# Fitting a minibinder to an H protein surface

A single tryptophan stands out in a binding site otherwise rich in lysines and threonines. It belongs to the target, probable glycine cleavage system H protein 3 from Sulfurisphaera tokodaii, which presents a surface of strands and loops to an 81-residue helical minibinder.

Target sequence: MQVEGFEFPDELYYYPEEHVWVKIEGDMVTVGITSLGQYMAGKIFQVTTKNKGEKVTPKSVIFTLESAKWIGKFRLPVEGEIVDINDEVVKNPTLINEKPYDAWIVKIKGDIKKEKLLPVSEAVKIFENDAKRVIR

Starting binder sequence: GVRRRIERLIRELEREVRRAGDDLRELRRVFDRYIRRFKREFADASRDDKMFFFILFSRVLRDALLKDDFDYDVTFEDILN

Computed backbone of the complex, before any changes:
Amino acid sequence: MQVEGFEFPDELYYYPEEHVWVKIEGDMVTVGITSLGQYMAGKIFQVTTKNKGEKVTPKSVIFTLESAKWIGKFRLPVEGEIVDINDEVVKNPTLINEKPYDAWIVKIKGDIKKEKLLPVSEAVKIFENDAKRVIR
Amino acid sequence: GVRRRIERLIRELEREVRRAGDDLRELRRVFDRYIRRFKREFADASRDDKMFFFILFSRVLRDALLKDDFDYDVTFEDILN
Repeated sequence: MQVEGFEFPDELYYYPEEHVWVKIEGDMVTVGITSLGQYMAGKIFQVTTKNKGEKVTPKSVIFTLESAKWIGKFRLPVEGEIVDINDEVVKNPTLINEKPYDAWIVKIKGDIKKEKLLPVSEAVKIFENDAKRVIR
Repeated sequence: GVRRRIERLIRELEREVRRAGDDLRELRRVFDRYIRRFKREFADASRDDKMFFFILFSRVLRDALLKDDFDYDVTFEDILN
């Protein structure tokens, strides 16, 4: 789906508070930054994650992103464990800017609170409002 | 020059962050204090030198942000004004 010129794939779930997309496959969740999120962040030069094997809760910072204008911290409504980190994205963080929906950051095995996630149809108004704030 | 002075300021920040440890209120005060010191002491620095500070400051802040229960929000605009 296109919202104010930003793409949001229909098959993903979204956590708009963090501008994060989530792909859910059983008890495995894959996490990345939306097209709007990377636009707001600017050119990303550093991604830092918790380590593989670390346990996470909804209070945990799972990863950070750094640009020349901003440092962002990211939490998810999940109880689980980090099971994979995308080394290509860590080595080349601009992949998040170039291909945000291919540039997954971490995979977490655990229990995600799906009721706190939105499909695109429910998130569209939030994305529209946020996009209008940054497009001028 | 200016960047060596900035690097010295960041090393002082790093030491005070280590001294604060897990005292989250003190940690927050340390980051606030070093933003204020930078803005005061480097008011006339170039935009590129201010960005150099922000990048180095952000590296120190990143390590703190990976601790649970610590929140601190800052942007490059906050140090320009």

All structures and binding effects here are computed predictions, and experiments might show something different.

The tryptophan is target W70, and binder F54 rests against it. Most of the binder's starting contacts come from the same helix, helix 3, with the rest from the following loop and helix 4. Each trial mutates the running best, initially the starting design, and is judged against it.

## Trial 1: F76W

Binder F76, in helix 4, lies against target K69, and their backbones share a hydrogen bond. F76W in the binder is expected to lower affinity for the target sharply.

The variant cannot be placed reliably on the target, so its contacts are unknown. Tryptophan preserves aromatic character, but its larger ring system may not fit where the two backbones come so close.

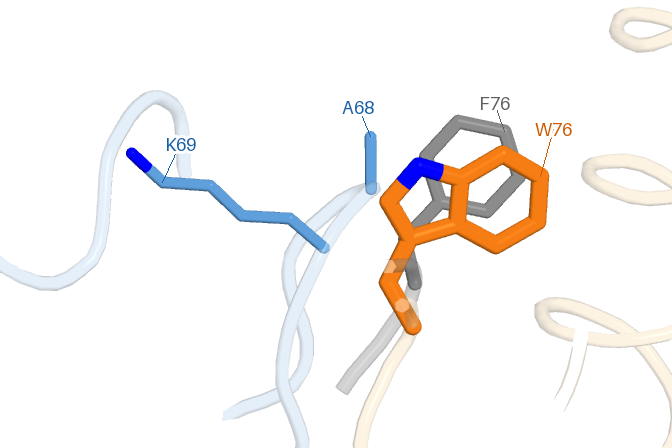
F76W beside target A68 and K69, with the old side chain in gray, the new one in orange and target residues in blue. These views use one predicted model apiece and draw its polar contacts as dashes; the text goes by what most predictions agree on, which may be fewer bonds.

## Trial 2: D68P

Binder D68, at the end of helix 3, forms a salt bridge with target K50. Swapped into the running best, D68P severely impairs predicted binding.

No dependable bound structure emerges. Proline removes the charge, restricts the backbone and lacks the amide hydrogen used in helical hydrogen bonds. A distorted helix end could therefore matter as much as the missing salt bridge.

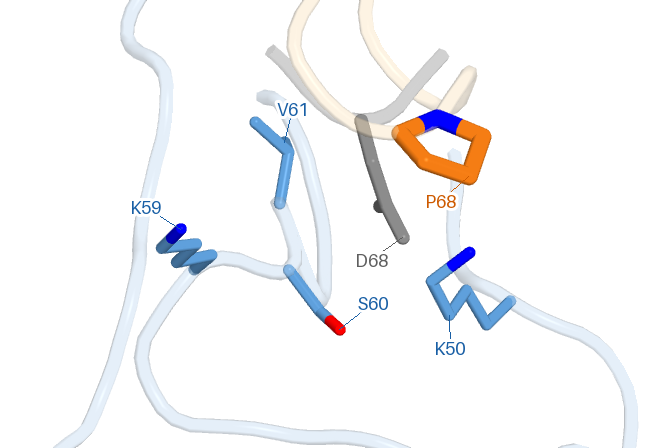
D68P with target K50, K59, S60 and V61.

## Trial 3: S58M/L66D

Binder S58 touches target I71, while binder L66 rests on target T64 and makes a backbone hydrogen bond to target K50. With S58M/L66D, the modelled association seems to deteriorate greatly.

The binding arrangement becomes uncertain. Methionine may crowd a space that held a small serine, and aspartate may be costly to shield from water where leucine sat. The pair does not reveal which matters more.

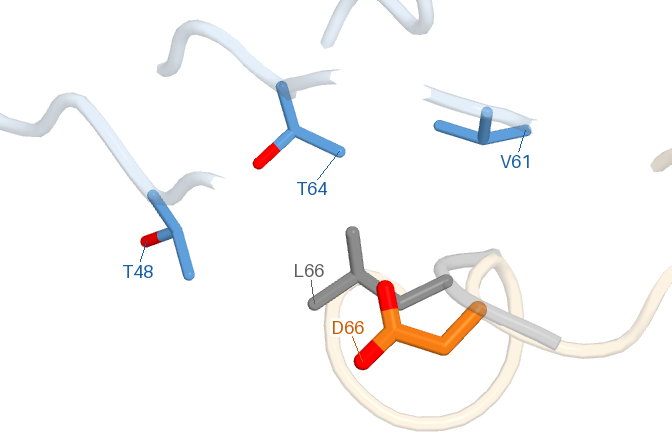
L66D near target T48, V61 and T64, with the variant laid onto the earlier design's pose.

## Trial 4: L65V/Y72F

Binder L65, in helix 3, contacts target I71 and K73, whereas Y72 in the binder's loop only grazes that lysine. Probably, L65V/Y72F leaves the binder holding the target far less tightly, according to the prediction.

There are no trustworthy new contacts to inspect. Valine has less reach than leucine and suits helices less well, although the loss of the tyrosine hydroxyl could also contribute.

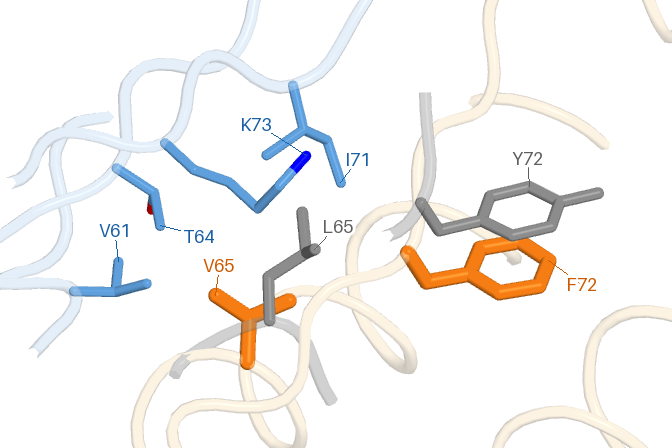
L65V/Y72F with target V61, T64, I71 and K73.

## Trial 5: F54G/D71E

Binder F54 covers target A68, K69 and W70, and binder D71 forms salt bridges from the loop to target K73 and R75. Relative to the running best, predicted binding deteriorates steeply with F54G/D71E.

The variant finds no convincing position on the target. Glycine removes a whole aromatic side chain and tends to loosen helices, which is a plausible cause. Glutamate keeps its negative charge but holds it farther out, so it may share responsibility.

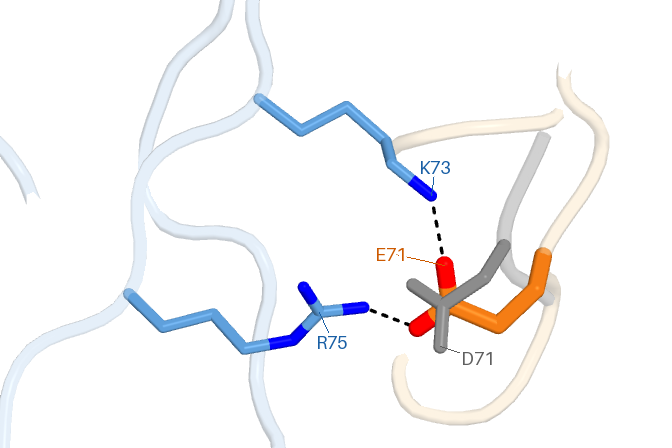
D71E beside target K73 and R75.

## Trial 6: S58A/F76L

Binder S58 sits against target I71, and binder F76 against target K69. In the S58A/F76L variant, recognition of the target is predicted to be better. Both mutations are carried forward in the new running best.

Binder A58 still touches target I71, and binder L76 keeps both the packing and the backbone hydrogen bond with target K69. These unchanged contacts do not explain the gain. Alanine may stabilize helix 3, or leucine may fit more comfortably, but neither mutation is tested alone.

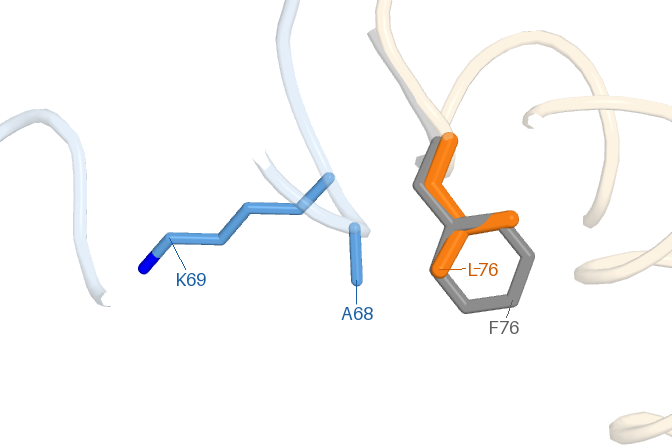
F76L beside target A68 and K69.

## Trial 7: L65P/L66I

Binder L65 meets target I71 and K73, and its neighbor L66 meets target T64 and K50. L65P/L66I is expected to lower affinity substantially.

The complex is too uncertain to interpret. Proline within helix 3 probably disturbs a segment that presents several contact residues. Isoleucine is the milder substitution, but its effect cannot be separated here.

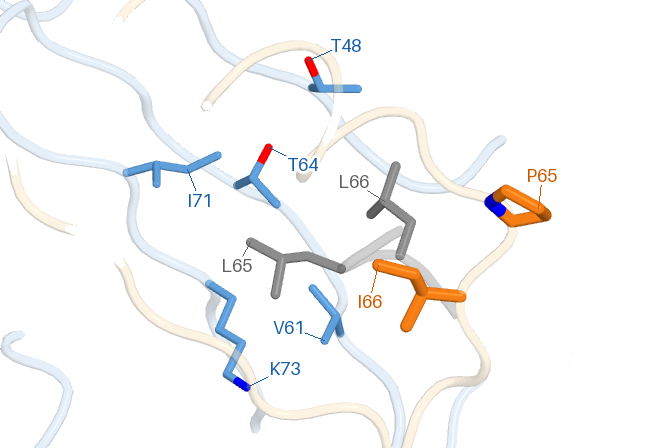
L65P/L66I laid onto the earlier design's pose, with target T48, V61, T64, I71 and K73.

## Trial 8: A58L

Binder A58 touches target I71 with a side chain of just one methyl group. Introduced into the running best, A58L strongly impairs computed binding.

No reliable docking arrangement remains. Leucine is chemically compatible with isoleucine, so size is the likelier problem. If the helix already lies close to the target strand, extra bulk would push them apart, a reading also consistent with the earlier variant containing S58M.

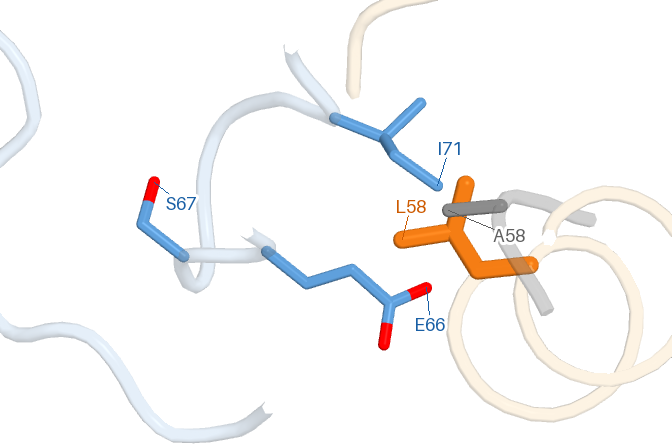
A58L with target E66, S67 and I71.

## Trial 9: R62H/L65E

Binder R62 lies across target T48, T64 and E66, forming a salt bridge with the glutamate, while binder L65 contacts target I71 and K73. With R62H/L65E, the association seems to deteriorate badly in the prediction.

Where the variant would sit is unclear. Histidine is shorter than arginine and mostly neutral, and the new glutamate brings charge beside the nonpolar target I71. Either could outweigh any attraction between that glutamate and target K73.

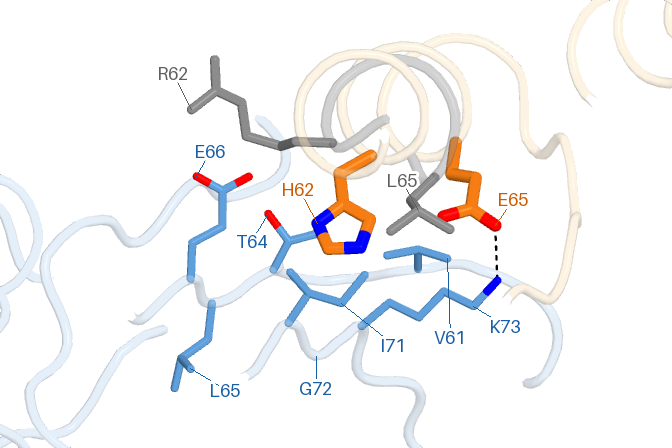
R62H/L65E with nearby target residues, including T64, E66, I71 and K73.

## Trial 10: D71R

In the running best, binder D71 rests against target K73 and forms a salt bridge with it. D71R is predicted to leave the binder attached much less tightly.

Although no bound structure can be trusted, the chemistry suggests a reason. Reversing the charge replaces attraction with likely repulsion next to target K73 and R75.

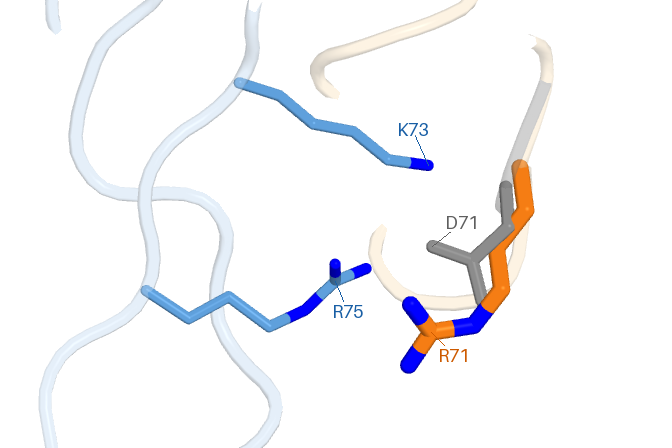
D71R beside target K73 and R75.

## Trial 11: R62Q

Binder R62 combines packing on target T48, T64 and E66 with a salt bridge to the last of these. With R62Q, computed binding deteriorates relative to the running best.

Glutamine trades those contacts for a hydrogen bond to target T64. Elsewhere, binder F54 gains contact with target I71, binder A58 meets target E66, and binder R59 hydrogen bonds to target Q46, while binder L65 loses target I71. The additions apparently do not make up for arginine's reach and charge.

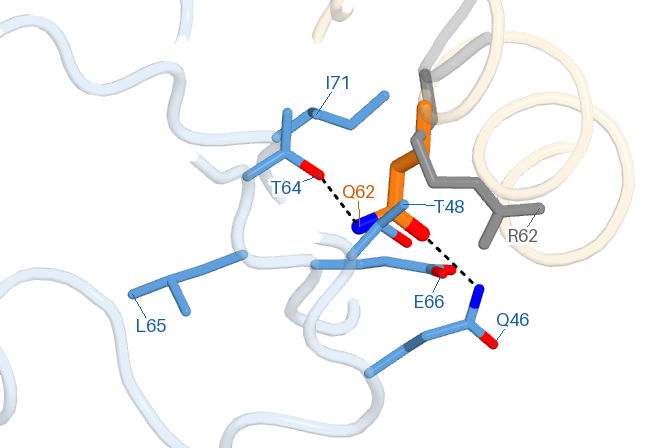
R62Q with surrounding target residues, including Q46, T48, T64 and E66.

## Trial 12: F70Y

Binder F70, in the loop, makes only glancing contact with target R75. In the F70Y variant, predicted recognition of the target is much poorer.

The variant has no well-defined bound position, and so marginal a starting contact does not explain why. One possibility is that the added hydroxyl disturbs the loop's packing within the binder itself.

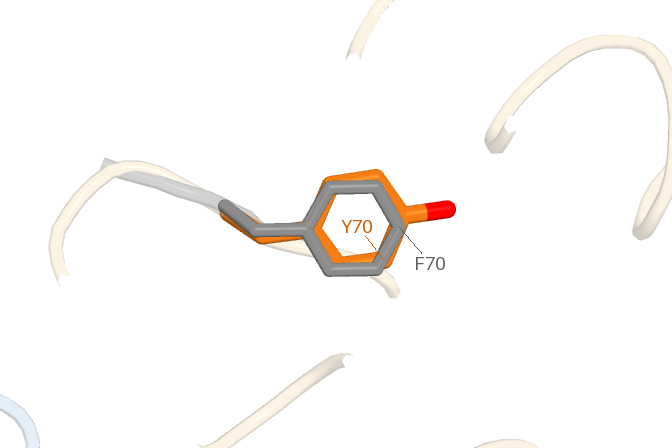
F70Y, with no target residue close enough to be drawn.

## Trial 13: A58N/R62N

Binder A58 and R62 lie about one helical turn apart, the first on target I71 and the second on target T48, T64 and E66. A58N/R62N is expected to cause a large drop in affinity.

New contacts cannot be assigned with confidence. Asparagine adds bulk and polarity at binder position 58 and removes length and charge at 62. The outcome agrees with A58L and R62Q, though each mutation's share is unknown.

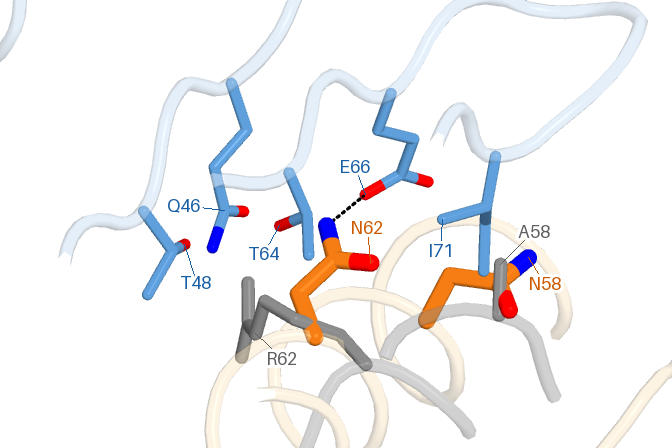
A58N/R62N with target Q46, T48, T64, E66 and I71.

## Trial 14: L65M

Binder L65 lies against target I71 and K73. Swapped into the running best, L65M greatly boosts predicted binding, and it is carried forward alongside S58A/F76L.

Binder M65 contacts target T64 and K73. Its neighbors also gain: binder L66 now reaches target T49 and F63, and binder D69 forms a salt bridge with target K50. Methionine is nonpolar and suits helices, like leucine, but its flexible, unbranched chain may let this end of the helix settle more closely onto the strands.

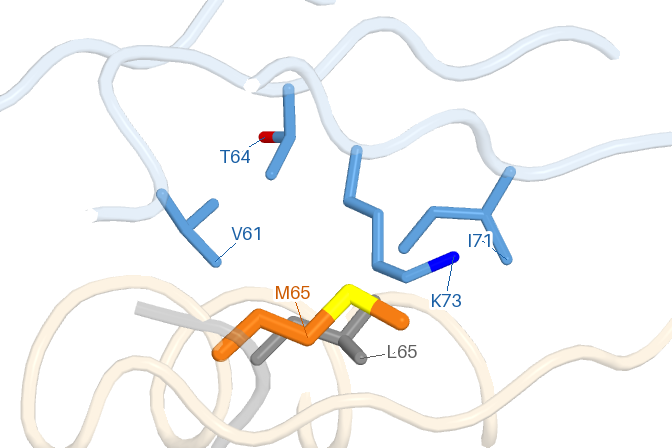
L65M with target V61, T64, I71 and K73.

## Trial 15: M51Q

Binder M51, early in helix 3, only brushes target A68. Probably, M51Q leaves the modelled binder holding the target less tightly.

Glutamine packs against target A68 and hydrogen bonds to its backbone, and binder I55 also gains contact with that alanine. Farther along, however, binder M65 loses target T64, and binder L66 loses target T49 and F63. A new bond at one end may shift the helix at the expense of packing at the other.

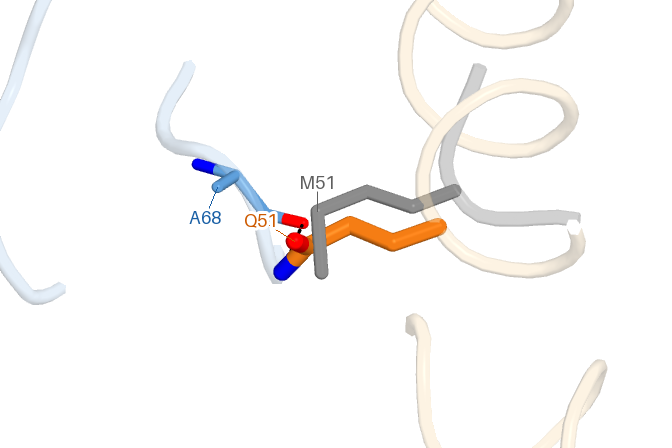
M51Q beside target A68.

## Trial 16: D73M

Binder D73, in the loop, forms a salt bridge with target K73. Relative to the running best, predicted binding weakens with D73M.

The new methionine finds no lasting partner. Binder M65 gains a backbone hydrogen bond to target K73, and binder D68 pairs with target K50 and touches target S60. Meanwhile, binder R62 and M65 lose target T64, and binder L66 loses target V61. The original salt bridge may thus help align the helix as well as attract the target.

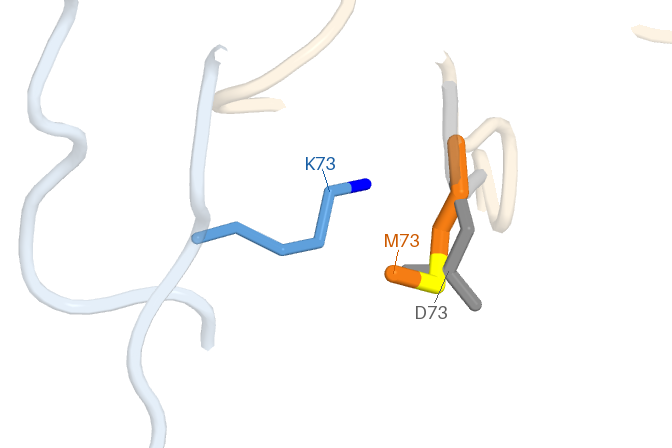
Binder D73M beside target K73.

## Trial 17: D69L/D71H

Binder D69 forms a salt bridge with target K50, touches target S60, and makes hydrogen bonds involving backbone atoms with target V61 and R75. Binder D71 pairs with target K73. In the D69L/D71H variant, computed recognition of the target is far poorer.

No credible complex results. Removing both negative charges probably leaves the loop poorly matched to this positive patch, though the loss cannot be assigned to either mutation alone.

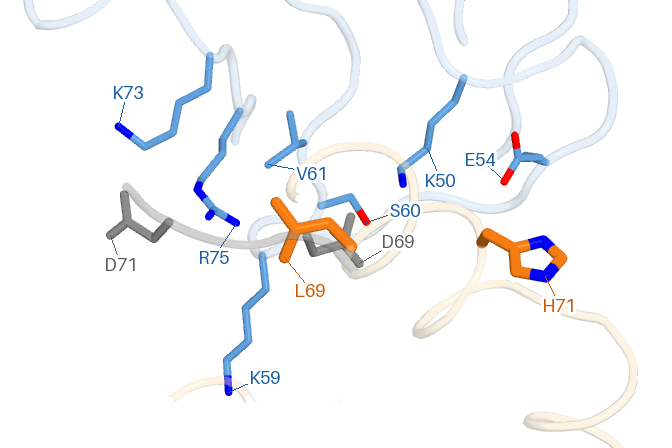
D69L/D71H laid onto the earlier design's pose, with target residues including K50, S60, V61, K73 and R75.

## Trial 18: D68Y

Binder D68 has no persistent target contact in the running best, where binder D69 pairs with target K50. D68Y is expected to raise affinity for the target, and the variant becomes the running best.

Tyrosine makes no persistent contact either, and binder D69 loses its backbone hydrogen bond to target R75, so the contacts do not account for the gain. An effect on the shape or stability of the helix end is possible, and would also fit the opposite outcome with proline.

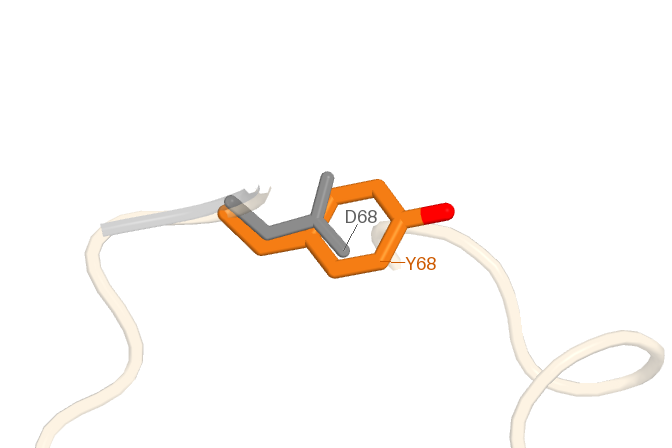
D68Y, with no target residue near enough to be drawn.

## The resulting design

The overall best design carries S58A/L65M/D68Y/F76L. It is predicted to bind far better than the starting design, and its interface is modelled with confidence.

Final binder sequence: GVRRRIERLIRELEREVRRAGDDLRELRRVFDRYIRRFKREFADASRDDKMFFFILFARVLRDAMLKYDFDYDVTLEDILN

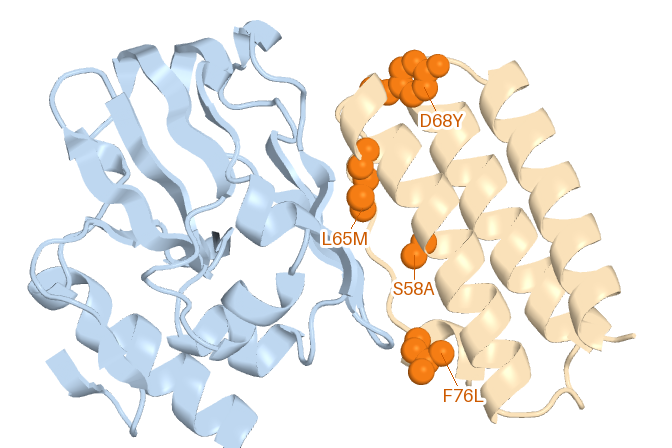
The whole final complex, with the target in pale blue, the binder in pale orange and the side chains changed by S58A/L65M/D68Y/F76L as orange spheres.

## What this target wants from a binder

The predictions favor a helix with a largely nonpolar face laid across the target's strands. At one end, binder M51, F54 and I55 together cover target F45, A68, K69 and W70. Binder position 58 suits a small residue such as alanine against target I71, and position 62 suits a long, positive arginine that reaches target E66. Methionine at binder position 65 gives the clearest isolated gain, packing on target T64, I71 and K73 while binder L66 covers the adjacent strand surface.

Beyond the helix, the predictions favor an acidic loop, with binder D69 facing target K50, binder D71 facing target K73 and R75, and binder D73 also facing target K73. Leucine at binder position 76 preserves the backbone hydrogen bond with target K69. Binder Y68 and F70 are favored too, for reasons their contacts leave open.

The changes to avoid in the binder, by these predictions, are added bulk at 58 or 76, proline in helix 3, shorter neutral residues at 62, glutamine at 51, tyrosine at 70, and loss or reversal of the loop's negative charges. New hydrogen bonds deserve caution when they come at the cost of packing elsewhere along the helix.